Student: The target is an HTH HARE-type domain-containing protein from Rhodothermales, possibly just one domain of it: MTRYTSLTDRAVRAAAVLDAERTGTTTTLDVKRELRDRGYWATQGDVSRRLARIASGEGWPWWGMGRFRLYGVPARGQRGPAVASRAALVN

The starting nanobody, numbered sequentially along its chain, is: EVQLVESGGGLVQAGESLRLSCAASGSISSYYLLGWYRQPPGKQREGVAAISNSGSTHYAESVKGRFAISKANAKNTVYLQMNSLRPEDTAVYYCKVSSISRKYWGQGTQVTVSS

Modelled complex:
């Protein structure tokens, strides 16, 4: 029997970091695929909302490319200057 | 802080090519995302093409197969090769670079594609 694990922000963040390890980037679609491969119940809408929240809170740059977002994911332990406002993080 | 200067825009006929350049005043090797947005007349700014610091490329569906992004770290320059241009590609093209919690825009270069 196959069971699927409920999605969490922690799981989404971990999948994004893992997928971006080689290139420094990931997309909503690639994160969703990684989560499903690891046994999570992941929809594109839920993954997209969670990634947007994580990126906003941690200053991940992102670019809208039509129907998906491209995220730049900082290497482990790297952070930019403290974020003062949402405007500094917006596309 | 970095300044970005776009060049290579102009007026061309449908089916022709243009190459845009974006010269940065400083090193581009530390940015996670570099590339191009465009703003068509009367529309919102939209992402066109991006290249990561490792060289991975990403394109909007409307330009995939026609546009090619590249960079030369030694020249602090990002390029956009635009082939098979269409009237719908008419826009101001903006260079953008992004790092953690920081982004910088160029002032834009006009591309006009006539039928």
């Amino acid at each position: 029997m196959t069971r699927y694990t409920s999605l969490t922000d922690r799981a989404v963040r971990a999948a994004a970091v893992l997928d971006a390890e080689r290139t420094g980037t990931t997309t909503t679609l690639d994160v969703k695929r990684e989560l499903r491969d690891r046994g999570y119940w992941a929809t594109q809408g839920d993954v997209s909302r969670r990634l947007a929240r994580i990126a906003s809170g941690e200053g991940w740059p992102w670019w809208g490319m039509g129907r998906f977002r491209l995220y730049g994911v900082p290497a482990r332990g790297q952070r930019g200057p403290a974020v003062a406002s949402r405007a500094a993080l917006v596309n | 802080e970095v300044q970005l200067v776009e060049s290579g825009g102009g007026l061309v006929q449908a089916g022709e090519s243009l190459r845009l350049s974006c010269a940065a005043s400083g090193s581009i090797s530390s940015y996670y995302l570099l590339g191009w947005y465009r703003q068509p007349p009367g529309k919102q700014r939209e992402g066109v093409a991006a290249i990561s610091n490792s060289g991975s490329t990403h394109y909007a569906e409307s330009v995939k197969g026609r546009f090619a992004i590249s960079k030369a770290n030694a020249k602090n320059t990002v390029y956009l090769q635009m082939n098979s241009l269409r009237p719908e590609d008419t826009a101001v093209y903006y260079c953008k670079v992004s790092s953690i919690s920081r982004k910088y825009w160029g002032q834009g270069t006009q591309v006009t594609v006539s039928s």

Tutor: All the structures and binding outcomes here are computed predictions, not assay measurements.

Student: What does the first round, S98L+R102E+K103T, do?

Tutor: Computed binding goes down. The binder's Ser98, in CDR3, rests against target Pro61 and hydrogen-bonds to target Trp63. Leucine keeps Pro61 and reaches Trp62, but has no hydroxyl for that bond. Positions 102 and 103 make no lasting contact before or after, so the lost bond is a plausible cause. We keep the starting sequence.

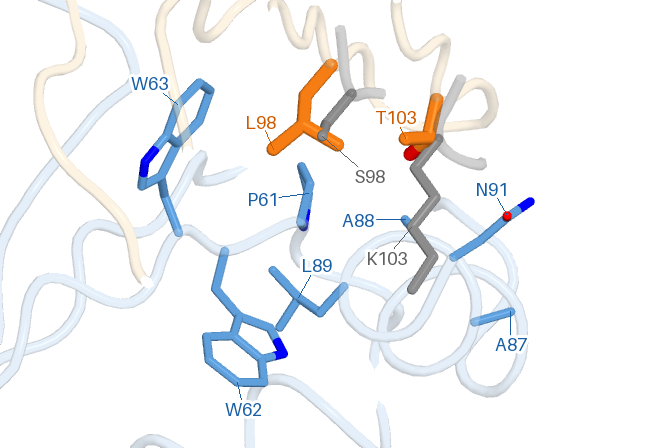
S98L and K103T near target Pro61, Trp63 and Asn91, with old side chains gray, new ones orange and target residues blue. Here and below, any dashes link polar atoms that lie close in one sampled model; a bond that most other predictions lack is treated as absent in the text.

Student: What about S101G+K103N, also in CDR3?

Tutor: Predicted binding is stronger, and this becomes the working design. Position 101 bonds to target Gly59 backbone to backbone, which glycine does too, perhaps with more freedom to turn. Asn103 only grazes target Asn91. Elsewhere, binder Leu33 gains contact with target Trp62, and binder Tyr37 bonds to the target's Gly64 backbone. Neither swap can take sole credit.

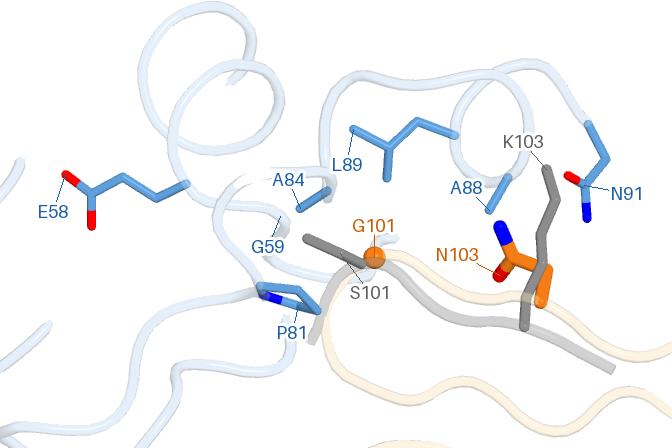
S101G and K103N with target Gly59, Leu89 and Asn91.

Student: And K96N+S99V on top of that?

Tutor: It ranks far lower. Binder Lys96 lies against target Trp63; asparagine still touches the ring, but lacks the long carbon chain that suits an aromatic face. Val99, like the serine, only skims the target. In CDR2, Ser56 loses target Thr23 and His58 loses its bond to target Thr25.

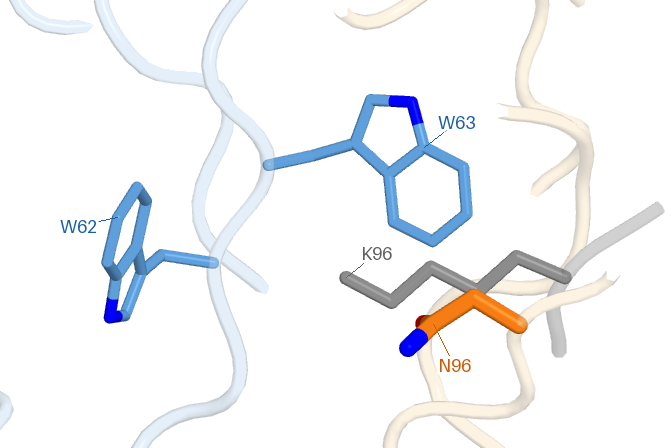
K96N beside target Trp62 and Trp63.

Student: How does L34P+I100N fare?

Tutor: The predicted effect is strongly negative, and the binder has no reliable placement. Its Ile100 normally nestles among target Gly59, Pro74, Gln78, Arg79 and Gly80, where polar asparagine may be a poor substitute. Leu34 hardly meets the target, but proline removes a backbone hydrogen-bond donor and could distort the strand. Either might be responsible.

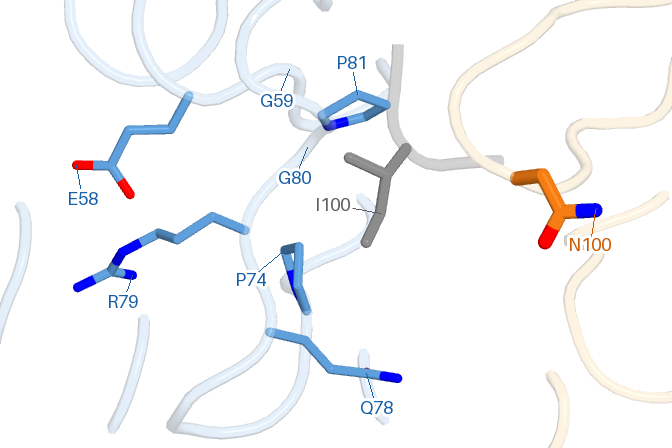
I100N laid onto the earlier pose, near target Gly59, Pro74 and Gln78.

Student: Then L34Y+G35A, at the end of CDR1?

Tutor: Computed binding falls sharply. Both original residues just brush target Trp63; Ala35 still does, while Tyr34 has no steady contact. Binder Leu33 loses Trp63, and the backbone bond between binder Gly47 and target Gly64 disappears. The added bulk may keep this face from seating closely.

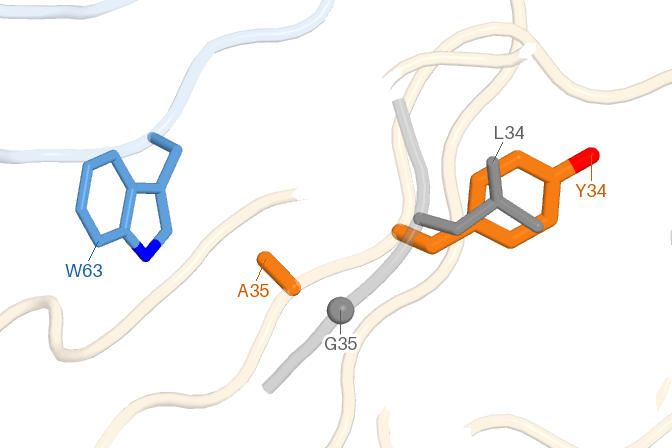
G35A and L34Y next to target Trp63.

Student: What happens with G35K+S54L?

Tutor: It is predicted to bind much more weakly, in a shifted pose. Lys35 gains a bond to the target's Trp62 backbone, but binder Leu33 and Tyr37 both come off Trp63. In CDR2, Leu54 touches target Thr23 and Gly24 without serine's bond to the Thr23 backbone. New hydrogen bonds, including some from binder Ser56, apparently cannot make up for these losses.

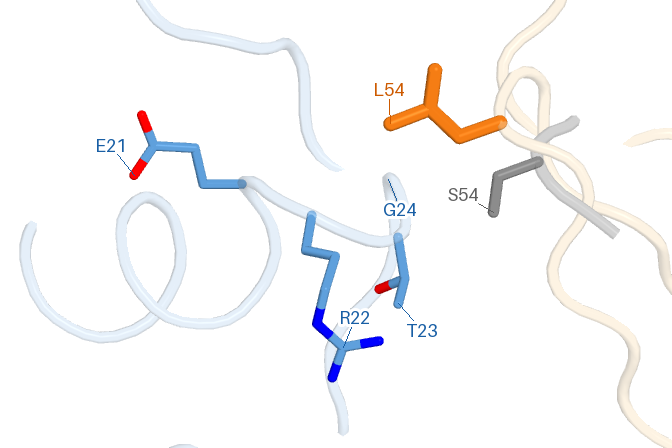
S54L beside target Thr23 and Gly24.

Student: Where does L34H+K96L land?

Tutor: Predicted binding is about the same, so the working design stays. His34 skims target Trp63 as leucine did, and Leu96 takes over lysine's contact with the ring. That suggests a nonpolar chain can serve at 96 here, without the charge.

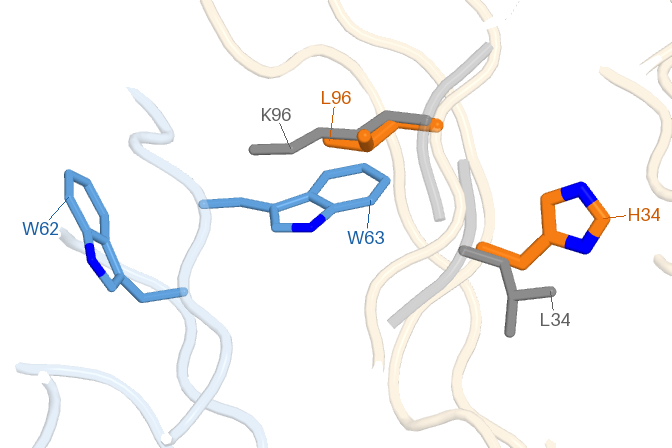
K96L and L34H with target Trp62 and Trp63.

Student: What comes of Y31L+S99V+Y104L?

Tutor: Computed binding goes up, and all three swaps join the working design. In CDR1, Tyr31 had no stable contact, whereas Leu31 settles against target Pro61, Gly72 and Pro74, a nonpolar patch suited to leucine. Binder Tyr32 gives up those prolines. Binder Ser30 now bonds to target Gln78, and the backbones of binder Trp36 and Ala49 bond to target Trp63. Val99 barely reaches the target and Leu104 makes no steady contact, so Leu31 is the likeliest contributor, though it is not tested alone.

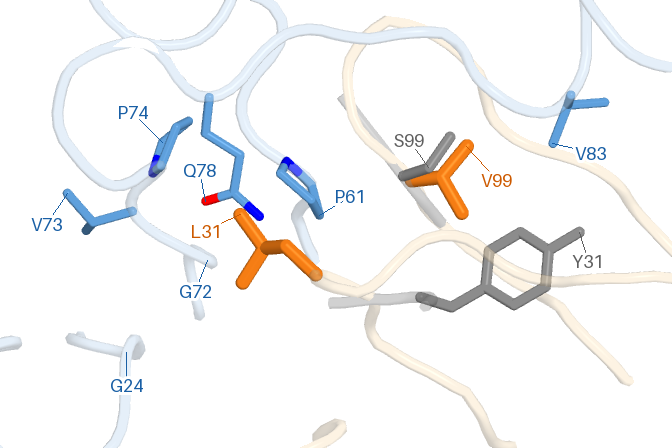
Y31L and S99V near target Pro61, Gly72 and Pro74, with the old binder laid onto the new pose.

Student: How about G35Y+S56G+Y59F?

Tutor: Predicted binding is far weaker, with no dependable pose. In CDR2, Ser56 lightly touched target Thr23 and Thr25, and Tyr59 target Met65 and Phe68. Those contacts look minor, so I suspect a large ring replacing binder Gly35 crowds target Trp63.

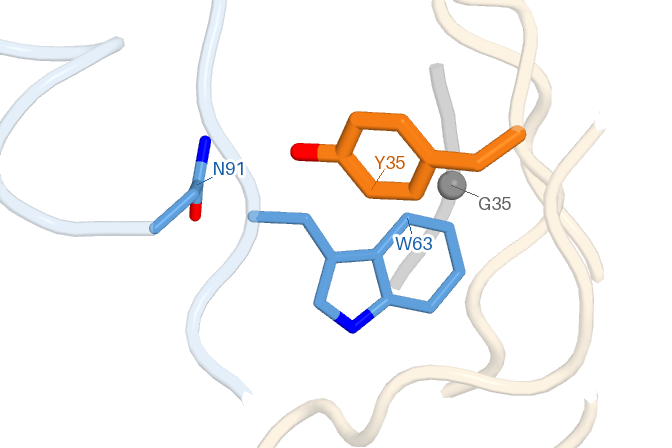
G35Y with target Trp63 and Asn91.

Student: And L31F+S56I+I100R?

Tutor: That ranks much lower. Phe31 loses leucine's hold on the proline patch. Arg100 bonds to the target's Glu58 backbone and keeps Pro74, but abandons Pro61 and the stretch from Gln78 to Gly80. Ile56 does gain firmer contact with target Thr23. Still, giving up well-fitted branched side chains at both 31 and 100 probably costs more.

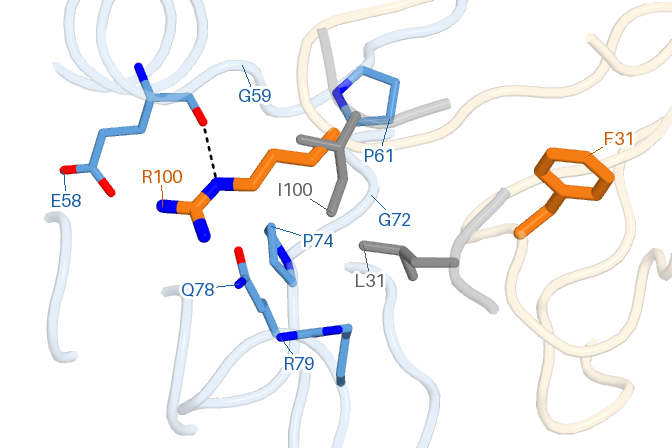
I100R and L31F around target Glu58, Pro61 and Pro74.

Student: What does S29R+S30K do in CDR1?

Tutor: The predicted effect is heavily negative, and the pose moves. Position 29 has no regular partner either way. Lys30 leans on target Gln78 without serine's hydrogen bond, and binder Tyr32 replaces Leu31 on the proline patch. Added positive charge may also suit this arginine-rich target poorly.

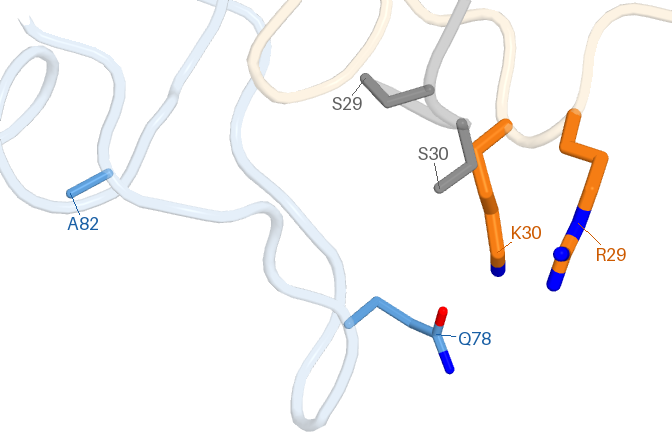
S30K and S29R near target Gln78 and Ala82.

Student: And if the pairing is S30K+S54N?

Tutor: Computed binding goes down. Lys30 again loses the bond to target Gln78, and binder Trp36 loses its bond to target Trp63. Asn54 keeps the bond to the target's Thr23 backbone and adds one to Arg22's, so position 30 looks the likelier problem.

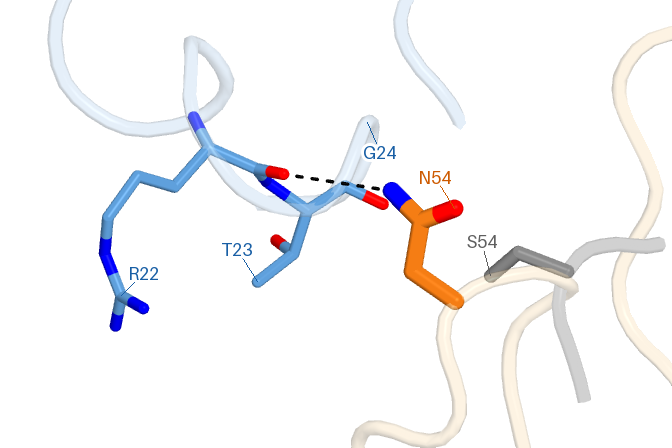
S54N beside target Arg22, Thr23 and Gly24.

Student: What is the result for L34F+S54Q+K96L?

Tutor: It ranks far lower. Phe34 remains marginal to the interface, and Gln54 touches target Thr23 without bonding to it. Leu96 keeps target Trp63, but cannot make the bond to the Trp62 backbone that Lys96 has in this working design. Binder Leu31 also slips off target Pro61 and Gly72. K96L was tolerated earlier, so its companions or the changed setting may matter.

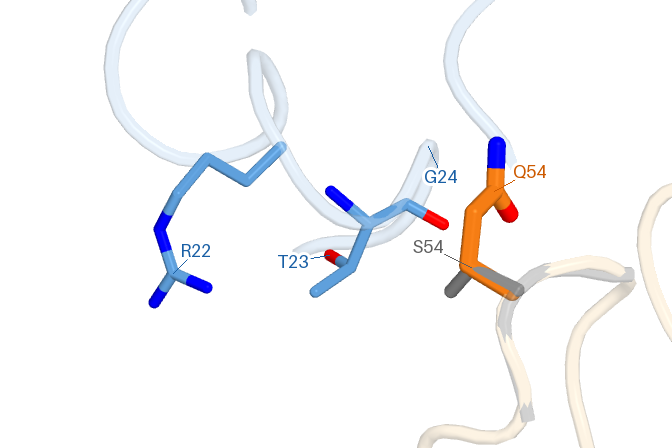
S54Q near target Arg22 and Thr23, with the old binder laid onto the new pose.

Student: How do the similar side chains in L33F+S98T behave?

Tutor: The variant is predicted to bind far more weakly, and its pose shifts. In CDR1, Leu33 spans target Pro61, Trp62, Trp63 and Leu70; phenylalanine trades the first two for Thr25 and Tyr71. Thr98 keeps Pro61 and Trp63 but drops serine's bond to the Trp62 backbone. This central area seems to leave little spare room.

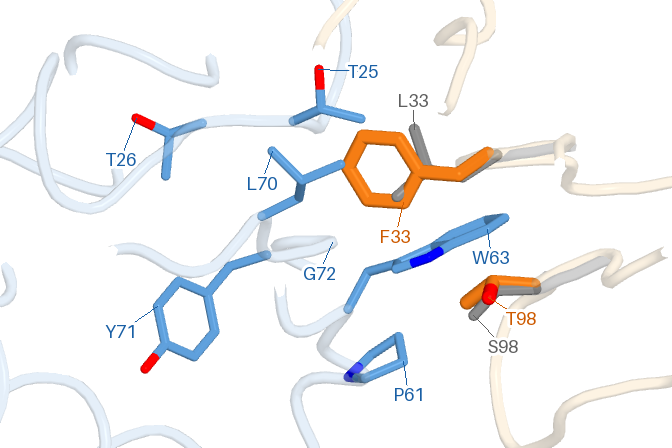
L33F and S98T around target Pro61, Trp63 and Leu70, with the old binder laid onto the new pose.

Student: What about V97L+R102H in CDR3?

Tutor: Predicted binding is stronger, and the working design takes both swaps. Arg102 only grazed target Val83, while the compact ring of His102 sits against target Pro81 and Leu89. That plausibly extends the interface. Position 97 has no steady contact as either residue, though it could help indirectly.

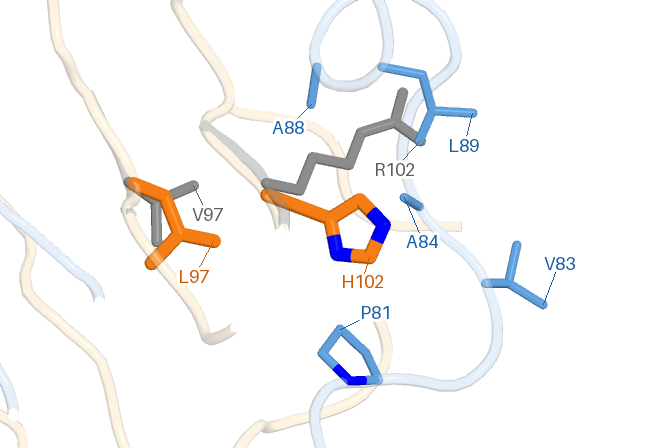
R102H and V97L with target Pro81, Val83 and Leu89.

Student: How does L31W+K96V compare?

Tutor: Computed binding drops a long way. Trp31 retains target Pro61 and Gly72 and bonds to the Gly24 backbone, but loses Pro74. Val96 touches target Trp63 without lysine's bond to Trp62. Binder Leu33 also loses Pro61 and Trp62, suggesting the disturbance spreads to the center.

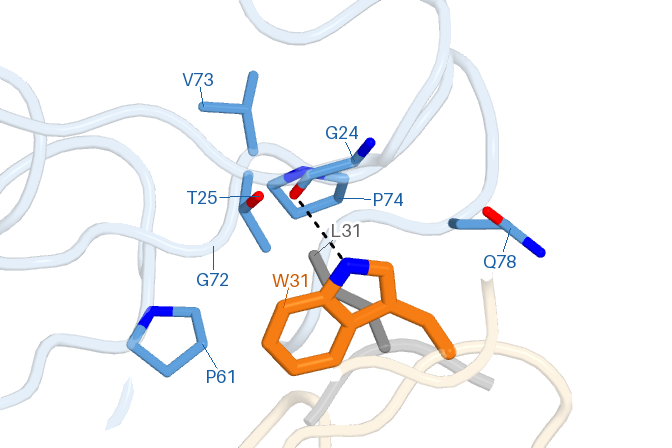
L31W among target Gly24, Pro61, Gly72 and Pro74.

Student: And L31D+S98E?

Tutor: The predicted effect is strongly negative, and no trustworthy pose emerges. Binder Leu31 and Ser98 both lay against target Pro61. Burying carboxylates on such a nonpolar surface would be costly, whatever the target's overall positive charge.

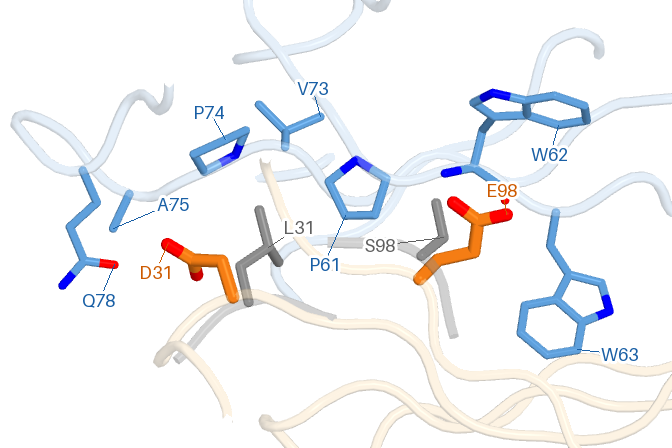
L31D and S98E near target Pro61, Trp62 and Pro74.

Student: What happens with L31M+A50Y?

Tutor: It ranks far lower, again without a credible placement. Methionine is nonpolar, though it may fit the proline patch less well than leucine. In CDR2, little Ala50 sits directly against target Trp63, where tyrosine may not fit at all. The two effects cannot be separated.

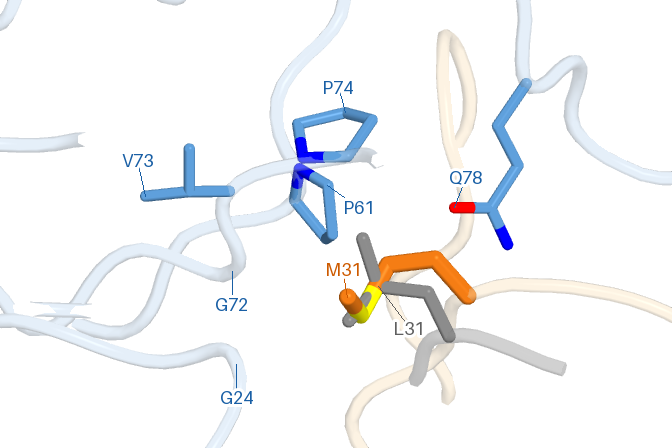
L31M near target Pro61, Gly72 and Pro74.

Student: Which design is best overall?

Tutor: The one carrying Y31L+V97L+S99V+S101G+R102H+K103N+Y104L. It ranks far higher than the start, and its predicted interface is confident. Its sequence is: EVQLVESGGGLVQAGESLRLSCAASGSISSLYLLGWYRQPPGKQREGVAAISNSGSTHYAESVKGRFAISKANAKNTVYLQMNSLRPEDTAVYYCKLSVIGHNLWGQGTQVTVSS

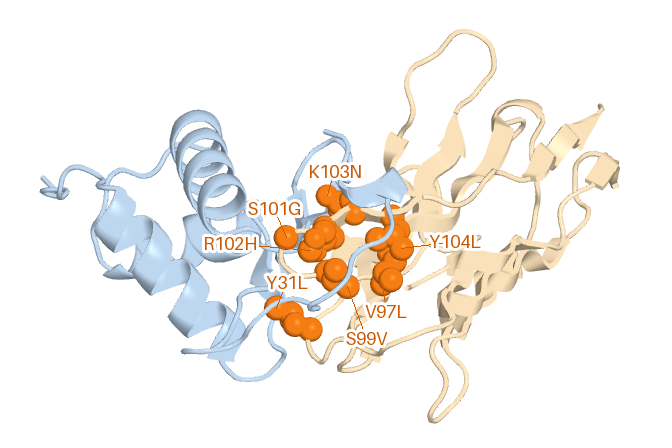
The whole final complex, with the target pale blue, the binder pale orange and side chains that differ from the start as orange spheres.

Student: So what does this target want from a binder?

Tutor: The predictions favor a close fit around target Pro61, Trp62 and Trp63. On the binder, that means leucine at 33, tyrosine at 37, and small residues at 35 and 50. Ser98 and Lys96 combine contact with hydrogen bonds to the Trp62 backbone, although leucine at 96 is tolerated in one setting. Backbone bonds from binder Trp36 and Ala49 to target Trp63, and from Gly47 to Gly64, support this center.

Beside it, they favor branched nonpolar side chains, binder Leu31 and Ile100, against target Pro61 and Pro74. Small polar residues suit the edges, with Ser30 bonding to target Gln78 and Ser54 to the Thr23 backbone. In the final model, CDR3 also reaches target Gly59 through Gly101, Pro81 through Val99 and His102, Leu89 through His102, and Ser85 and Ala88 through Leu104.

They disfavor extra bulk at binder positions 33, 35, 50 and 98, aromatic rings or negative charge at 31, lysine at 30, and polar replacements at 100. Since every swap comes with companions, these preferences are inferences. The recurring lesson is that a new hydrogen bond is not predicted to help when the surrounding nonpolar fit is lost.